A tryptophan sits in a short loop between helices, with acidic residues close on either side. That loop and the neighboring helices form our site on a bacterial winged helix DNA-binding domain-containing protein, and our binder is a nanobody.

Target sequence: MTPDGFDELIHPSTRLSLMATLAAADWAEFAYLKEQLGLSDSALSKQLSTLEDAGYLTTDRQATGRRRTVRAQLTDRGRNAFAGHMAALQAIVAQSLAK

Starting nanobody: EVQLVESGGGVVQPGRSLRLSCAASGFTVSIYNMHWVRQAPGKGLEWIGNIGIFGSTDYNPSLKSLVTISRDDSTNTLYLQMNSLRAEDTAIYYCARHGGIPGPSNYPGLYFSSWGKGTLVTVSS

Modelled complex:
Amino acid sequence: MTPDGFDELIHPSTRLSLMATLAAADWAEFAYLKEQLGLSDSALSKQLSTLEDAGYLTTDRQATGRRRTVRAQLTDRGRNAFAGHMAALQAIVAQSLAK
Amino acid sequence: EVQLVESGGGVVQPGRSLRLSCAASGFTVSIYNMHWVRQAPGKGLEWIGNIGIFGSTDYNPSLKSLVTISRDDSTNTLYLQMNSLRAEDTAIYYCARHGGIPGPSNYPGLYFSSWGKGTLVTVSS
Repeated sequence: MTPDGFDELIHPSTRLSLMATLAAADWAEFAYLKEQLGLSDSALSKQLSTLEDAGYLTTDRQATGRRRTVRAQLTDRGRNAFAGHMAALQAIVAQSLAK
Repeated sequence: EVQLVESGGGVVQPGRSLRLSCAASGFTVSIYNMHWVRQAPGKGLEWIGNIGIFGSTDYNPSLKSLVTISRDDSTNTLYLQMNSLRAEDTAIYYCARHGGIPGPSNYPGLYFSSWGKGTLVTVSS
């Protein structure tokens, strides 16, 4: 039985790492996230889109002339979902130790 | 609107303890990385420590034995407990929400998105 708050979207290791990285700050630029996670541009873009579609983060994209800047920021919903997922993982471990 | 209001400052004698409060509104403090910083007269900002979304704390090594950061999620309030106060602890104390991270991981320094007006602590005999 999966504890309350377990989140199938956040659980895969790449999205878990991305959520954890974003939770530590108010926002982060694409370049920072790419370096921290070791992802290609396309792989990071796909992960951000998946989480944005779920309402867990927003992105701020700007194109001024030839320069582009992308920031990602967890929504309050995303921050709560991440916290809930981590609590669920802790509960799974606690249940195993009690058996 | 995001607001942080520090309180609990005042004049205290050396050796005493003091607990500062930071009331937050416009966001839920427990799901952000929150910091305490201070600024002594004529000095730059000094980082005291932080509390993360899981309740884990990290402290400036020079202050670690003297301070404790906690929070009360039911009141959306952050606390700084300071013990064995000294004259050099005289400062304006601020609570702050961790800010954005521009660019690659080698960008140094703390960056805060929001902070309050501070509360003055004066340690004087």

The structures here are computed, not measured, so every effect on binding is a prediction too. We number each chain sequentially, without an antibody numbering scheme.

## Design 1: I31T

We begin in the nanobody's CDR1 loop, where Ile31 touches target Asp76, Arg79 and Asn80, and its backbone hydrogen-bonds to Arg79. I31T is predicted to impair binding. The model cannot place this variant reliably, so lost nonpolar contact is only a possible explanation.

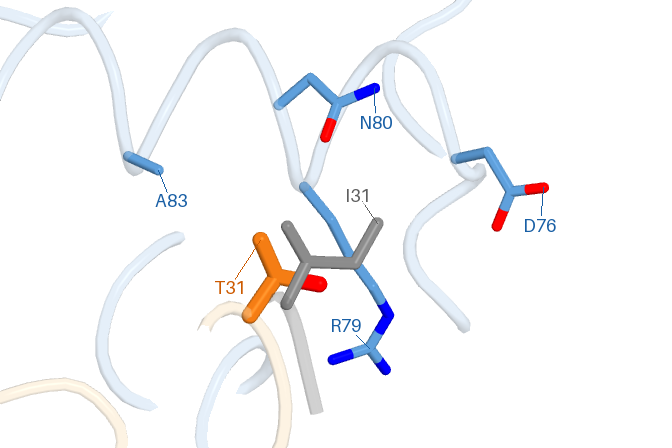
I31T, with the old side chain gray, the new one orange, and target Asp76, Arg79, Asn80 and Ala83 blue. Each close-up shows one of several predicted models, with close polar atoms joined by dashes; a bond that most other predictions lack is treated as absent in the text.

## Design 2: H98Q/I101F/G103P

Over in CDR3, His98 touches target Ala25, and Gly103's backbone bonds to Glu29. Ile101 lies against target Ala25, Ala28 and Tyr32, making backbone hydrogen bonds with Trp27 and Glu29. With H98Q/I101F/G103P, computed binding goes up sharply, and this becomes the current lead.

Gln98 and Phe101 keep most of those contacts, while Pro103 has no steady partner. Binder Pro102 moves from Trp27 to Glu29, and Tyr111 meets Trp27. Proline may stiffen the loop, but we cannot credit any single change.

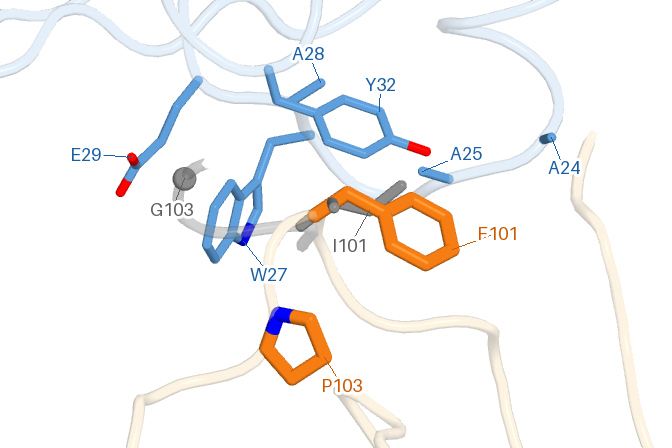
I101F and G103P beside target Ala25, Trp27, Glu29 and Tyr32.

## Design 3: F54M/G99M/G100I

Phe54, in CDR2, rests against target Phe82 and Met86. Gly99 pairs backbones with target Asp26, and Gly100 skims the same loop. Predicted affinity is far lower for F54M/G99M/G100I, with no dependable pose. Side chains replacing the glycines might crowd the target loop, though F54M could also contribute.

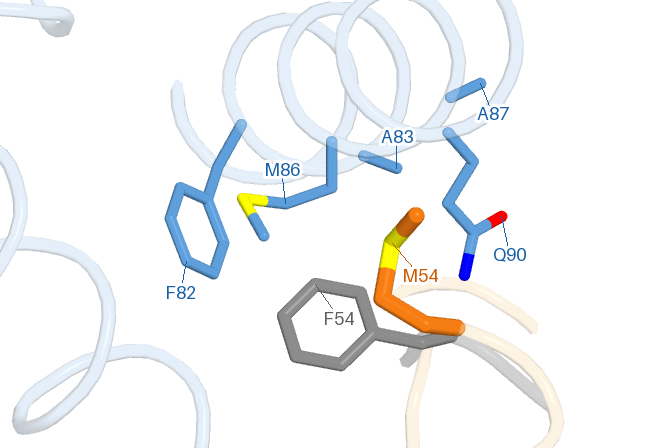
F54M, overlaid on the earlier pose, near target Phe82 and Met86.

## Design 4: R97K/F101E/P102L

Arg97 forms a salt bridge with target Asp26, Phe101 touches target Ala25 and Tyr32, and Pro102 meets Glu29. The predicted effect of R97K/F101E/P102L is strongly negative.

Lys97 keeps the bridge, but the loop slips by one residue: Leu102 takes Phe101's place and backbone bonds, leaving Glu101 against Trp27. This suggests that the alanine-lined patch prefers a nonpolar occupant to a carboxylate.

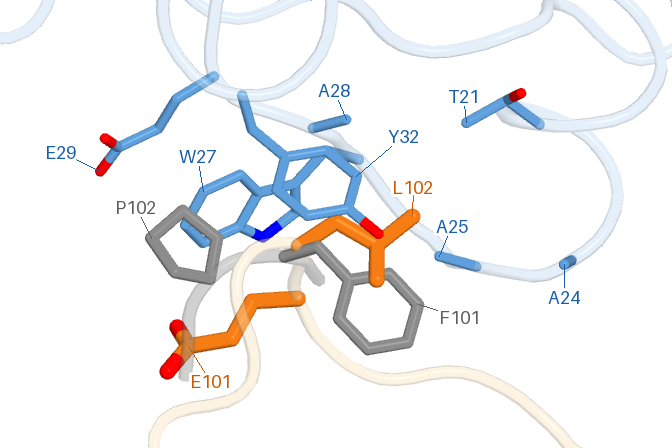
F101E and P102L with target Ala25, Trp27, Ala28 and Tyr32.

## Design 5: I53L/F54L/F101K

Ile53 and Phe54 share target Phe82, while Phe101 covers the alanine patch. I53L/F54L/F101K is less likely to bind, by the model. Lys101 preserves the backbone bonds, Leu53 adds target Ala83, and Leu54 trades Phe82 for Gln90. The cost may come from charge near a nonpolar surface, lost aromatic contact, or both.

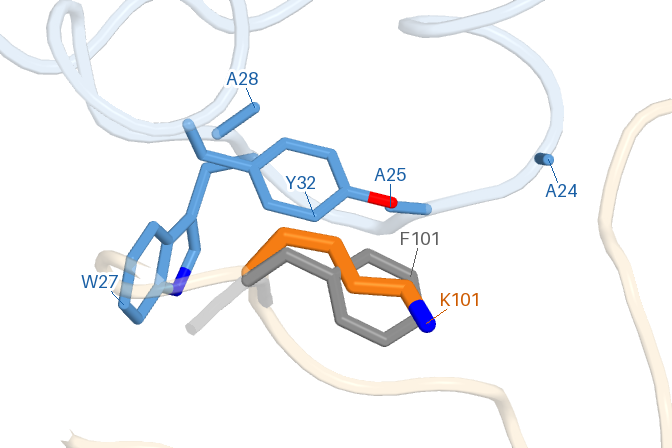
F101K near target Ala25, Ala28 and Tyr32.

## Design 6: G99R/P102N

Recall that Gly99 bonds to target Asp26 and Pro102 leans on Glu29. Computed binding goes down steeply with G99R/P102N. The backbone bond survives, but both new residues touch target Trp27, and binder Tyr111 leaves it. Arginine gains no salt bridge despite the nearby acids, and the contacts do not clearly explain so large a drop.

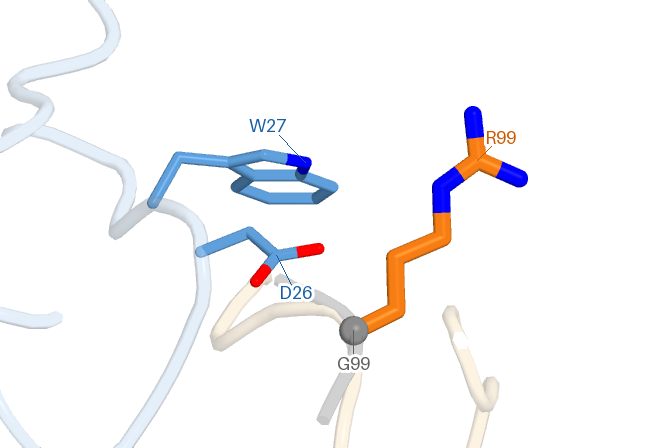
G99R beside target Asp26 and Trp27.

## Design 7: I31M/Y32N/F101W

The binder's Ile31 and Tyr32 both contact target Arg79, and Phe101 occupies its patch. I31M/Y32N/F101W is predicted to impair binding severely. Without a trustworthy pose, we cannot separate disruption of CDR1 from an oversized ring at 101.

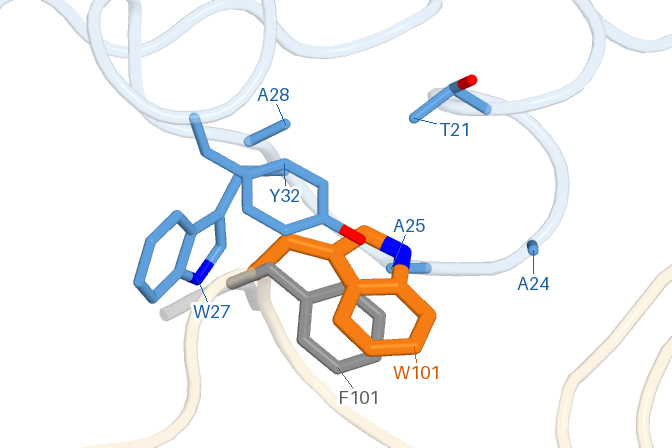
F101W with target Thr21, Ala25, Trp27 and Tyr32.

## Design 8: F101V

Now F101V alone replaces the ring lying against target Ala25 and Tyr32. Predicted affinity is about the same, and the current lead stays. Valine keeps those contacts and the backbone bonds, and also reaches Ala28, so an aromatic ring seems unnecessary here.

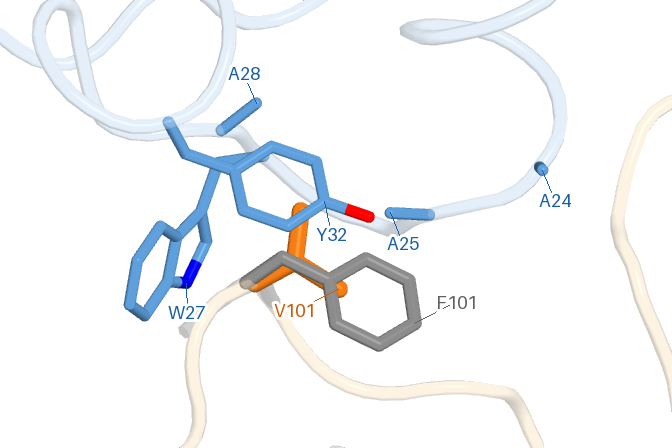
F101V near target Ala25, Ala28 and Tyr32.

## Design 9: I53L/F54L/F101G

I53L/F54L/F101G again alters the pair touching target Phe82, this time removing the side chain over the alanine patch. The predicted effect is negative. Gly101 loses its backbone bonds, and neither leucine makes firm contact. A side chain at 101 may help seat the backbone, although the CDR2 changes cloud that inference.

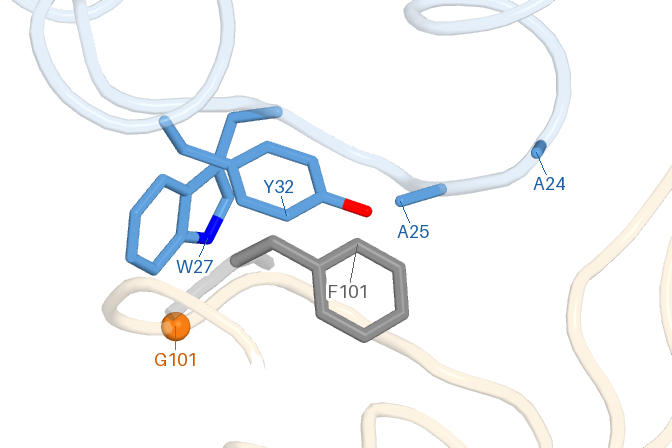
F101G beside target Ala25, Trp27 and Tyr32.

## Design 10: I53L/P102S

Ile53 touches target Phe82, and Pro102 touches Glu29. I53L/P102S is predicted to improve binding, so both changes join the current lead.

Ser102 hydrogen-bonds to Glu29, while Leu53 only grazes Phe82. Binder Gly99 gains a backbone bond with Trp27, and Pro103 reaches target Glu29 and Ala31. A hydroxyl offers the acid a donor that proline lacks, a plausible reason, though serine is never tested alone.

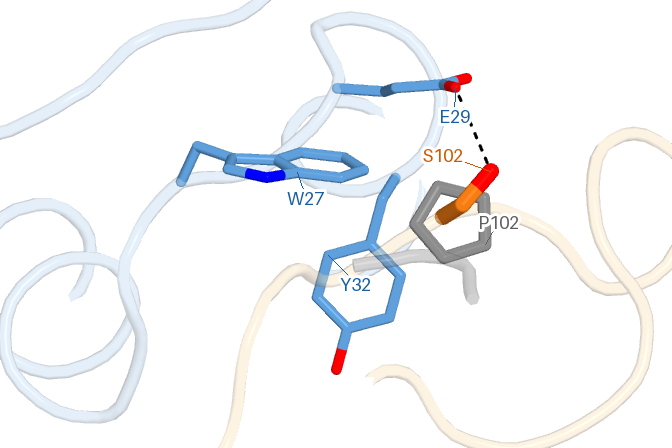
P102S with target Trp27, Glu29 and Tyr32.

## Design 11: F101R

Phe101 now spans target Thr21, Ala24, Ala25, Ala28 and Tyr32. F101R makes the nanobody much less likely to bind, by the model. Arginine retains the backbone bonds and hydrogen-bonds to target Tyr32, but gives up Thr21, Ala24 and Ala25, and CDR1 loses contacts too. The polar bond apparently cannot repay the lost packing.

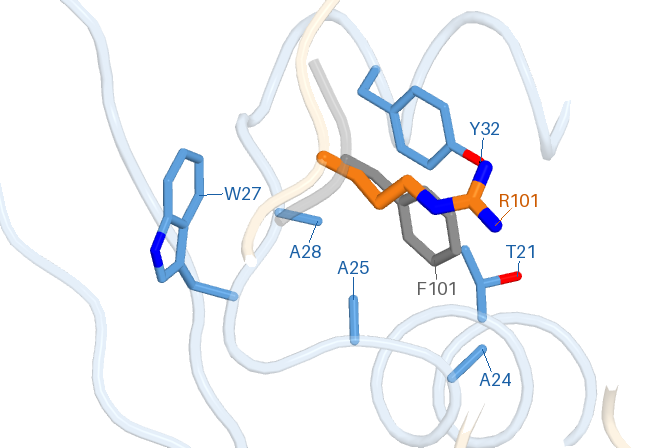
F101R near target Thr21, Ala24, Ala25 and Tyr32.

## Design 12: Y32F/F101Y/S102L

Binder Tyr32 hydrogen-bonds to target Asp26 and Arg79, Phe101 fills the patch, and Ser102 bonds to Glu29. With Y32F/F101Y/S102L, predicted affinity is lower. Packing largely persists, but Phe32 and Leu102 lack hydroxyls and lose those hydrogen bonds, which probably contributes.

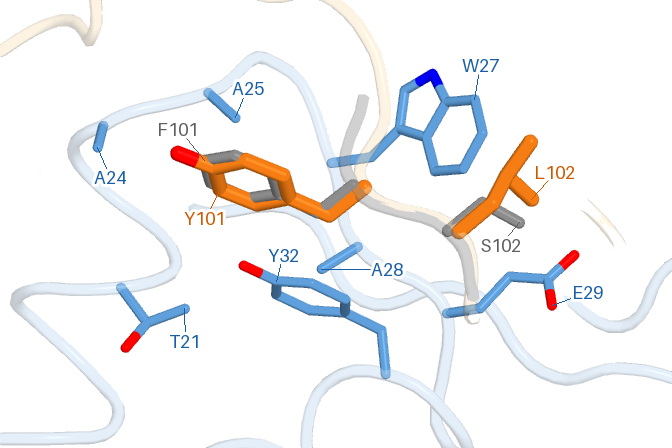
F101Y and S102L beside target Ala25, Trp27, Glu29 and Tyr32.

## Design 13: Y111D

Y111D replaces a CDR3 tyrosine that leans against target Trp27. Computed binding goes up, and we carry this forward as the current lead. Yet Asp111 hardly reaches Trp27, and binder Gly99 loses its backbone bond to that residue. The contacts do not explain this gain.

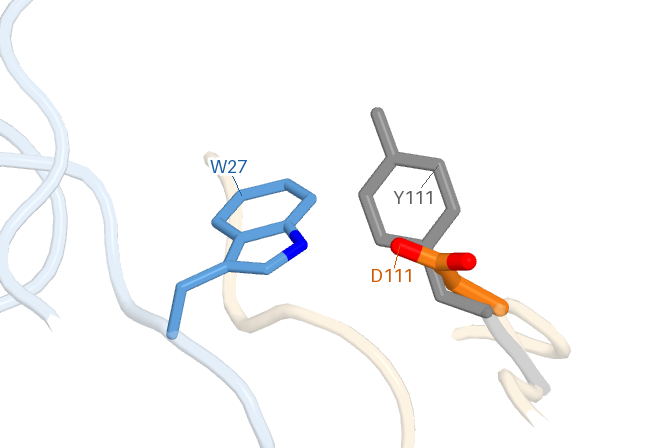
Y111D next to target Trp27.

## Design 14: I31T/F101Y

By now Ile31 sits against target Ala23, Phe82 and Ala83, with Phe101 still on its patch. The predicted effect of I31T/F101Y is roughly neutral, so neither change is kept.

Tyr101 preserves phenylalanine's contacts, and Thr31 loses Ala83 but hydrogen-bonds to Ala23's backbone. These different surroundings may explain why threonine is tolerated here, unlike in the starting nanobody.

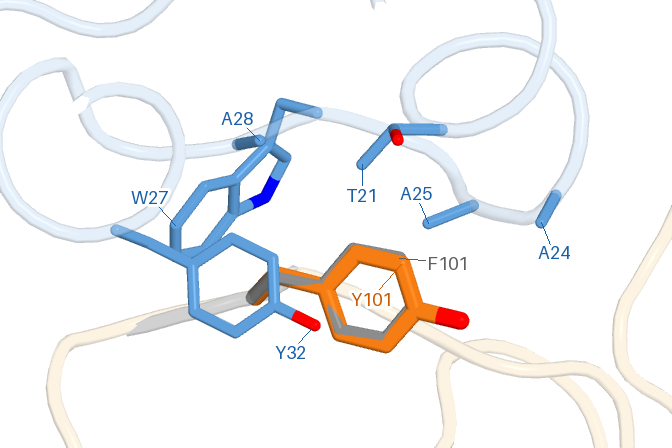
F101Y with target Thr21, Ala24, Ala25 and Tyr32.

## Design 15: L53Y

Leu53 makes only glancing contact with target Phe82. L53Y is predicted to impair binding. Tyrosine reaches target Met86, but binder Ile31 loses Phe82 and Ala83, suggesting that the larger ring gains its contact at a neighbor's expense.

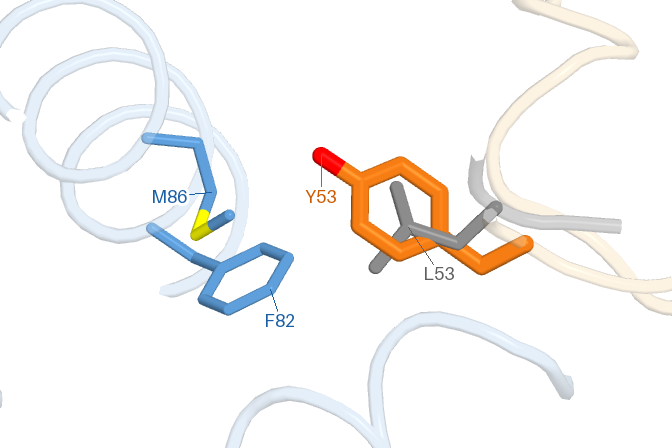
L53Y near target Phe82 and Met86.

## Design 16: G100L

Gly100 just brushes target Trp27. After G100L, predicted affinity is far lower, and the model finds no convincing pose. The loop may need glycine's small size, or backbone angles that other residues adopt poorly.

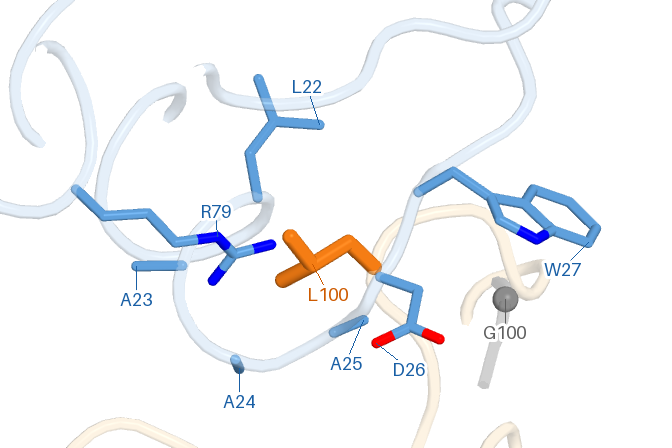
G100L, overlaid on the earlier pose, near target Ala25, Asp26 and Trp27.

## What this target wants

The best overall is design 13, carrying I53L/H98Q/I101F/P102S/G103P/Y111D, with predicted affinity far higher than at the start.

Its sequence: EVQLVESGGGVVQPGRSLRLSCAASGFTVSIYNMHWVRQAPGKGLEWIGNIGLFGSTDYNPSLKSLVTISRDDSTNTLYLQMNSLRAEDTAIYYCARQGGFSPPSNYPGLDFSSWGKGTLVTVSS

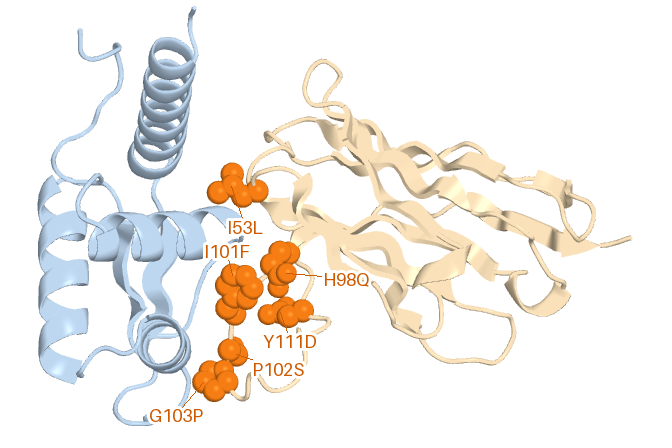
The final complex, with the target pale blue, the binder pale orange and the changed side chains as orange spheres.

The predictions favor a CDR3 that pairs backbones with the target loop, joining binder 99 to Asp26 and binder 101 to Trp27 and Glu29. They favor glycine at 100, probably also at 99, and a largely nonpolar side chain at 101: phenylalanine, with valine or tyrosine tolerated in some settings.

The target's acids appear to want polar partners, with binder Arg97, Tyr32 and Ser113 serving Asp26, and Ser102 serving Glu29. Around them, nonpolar Ile31, Phe54 and Pro103 on the binder cover the target's helices, while aspartate is preferred to tyrosine at 111.

The predictions argue against charge at 101, bulk at the glycines and tyrosine at 53. Less certainly, because those changes come in combination, they discourage removing the side chain at 101 or the hydroxyls at binder positions 32 and 102.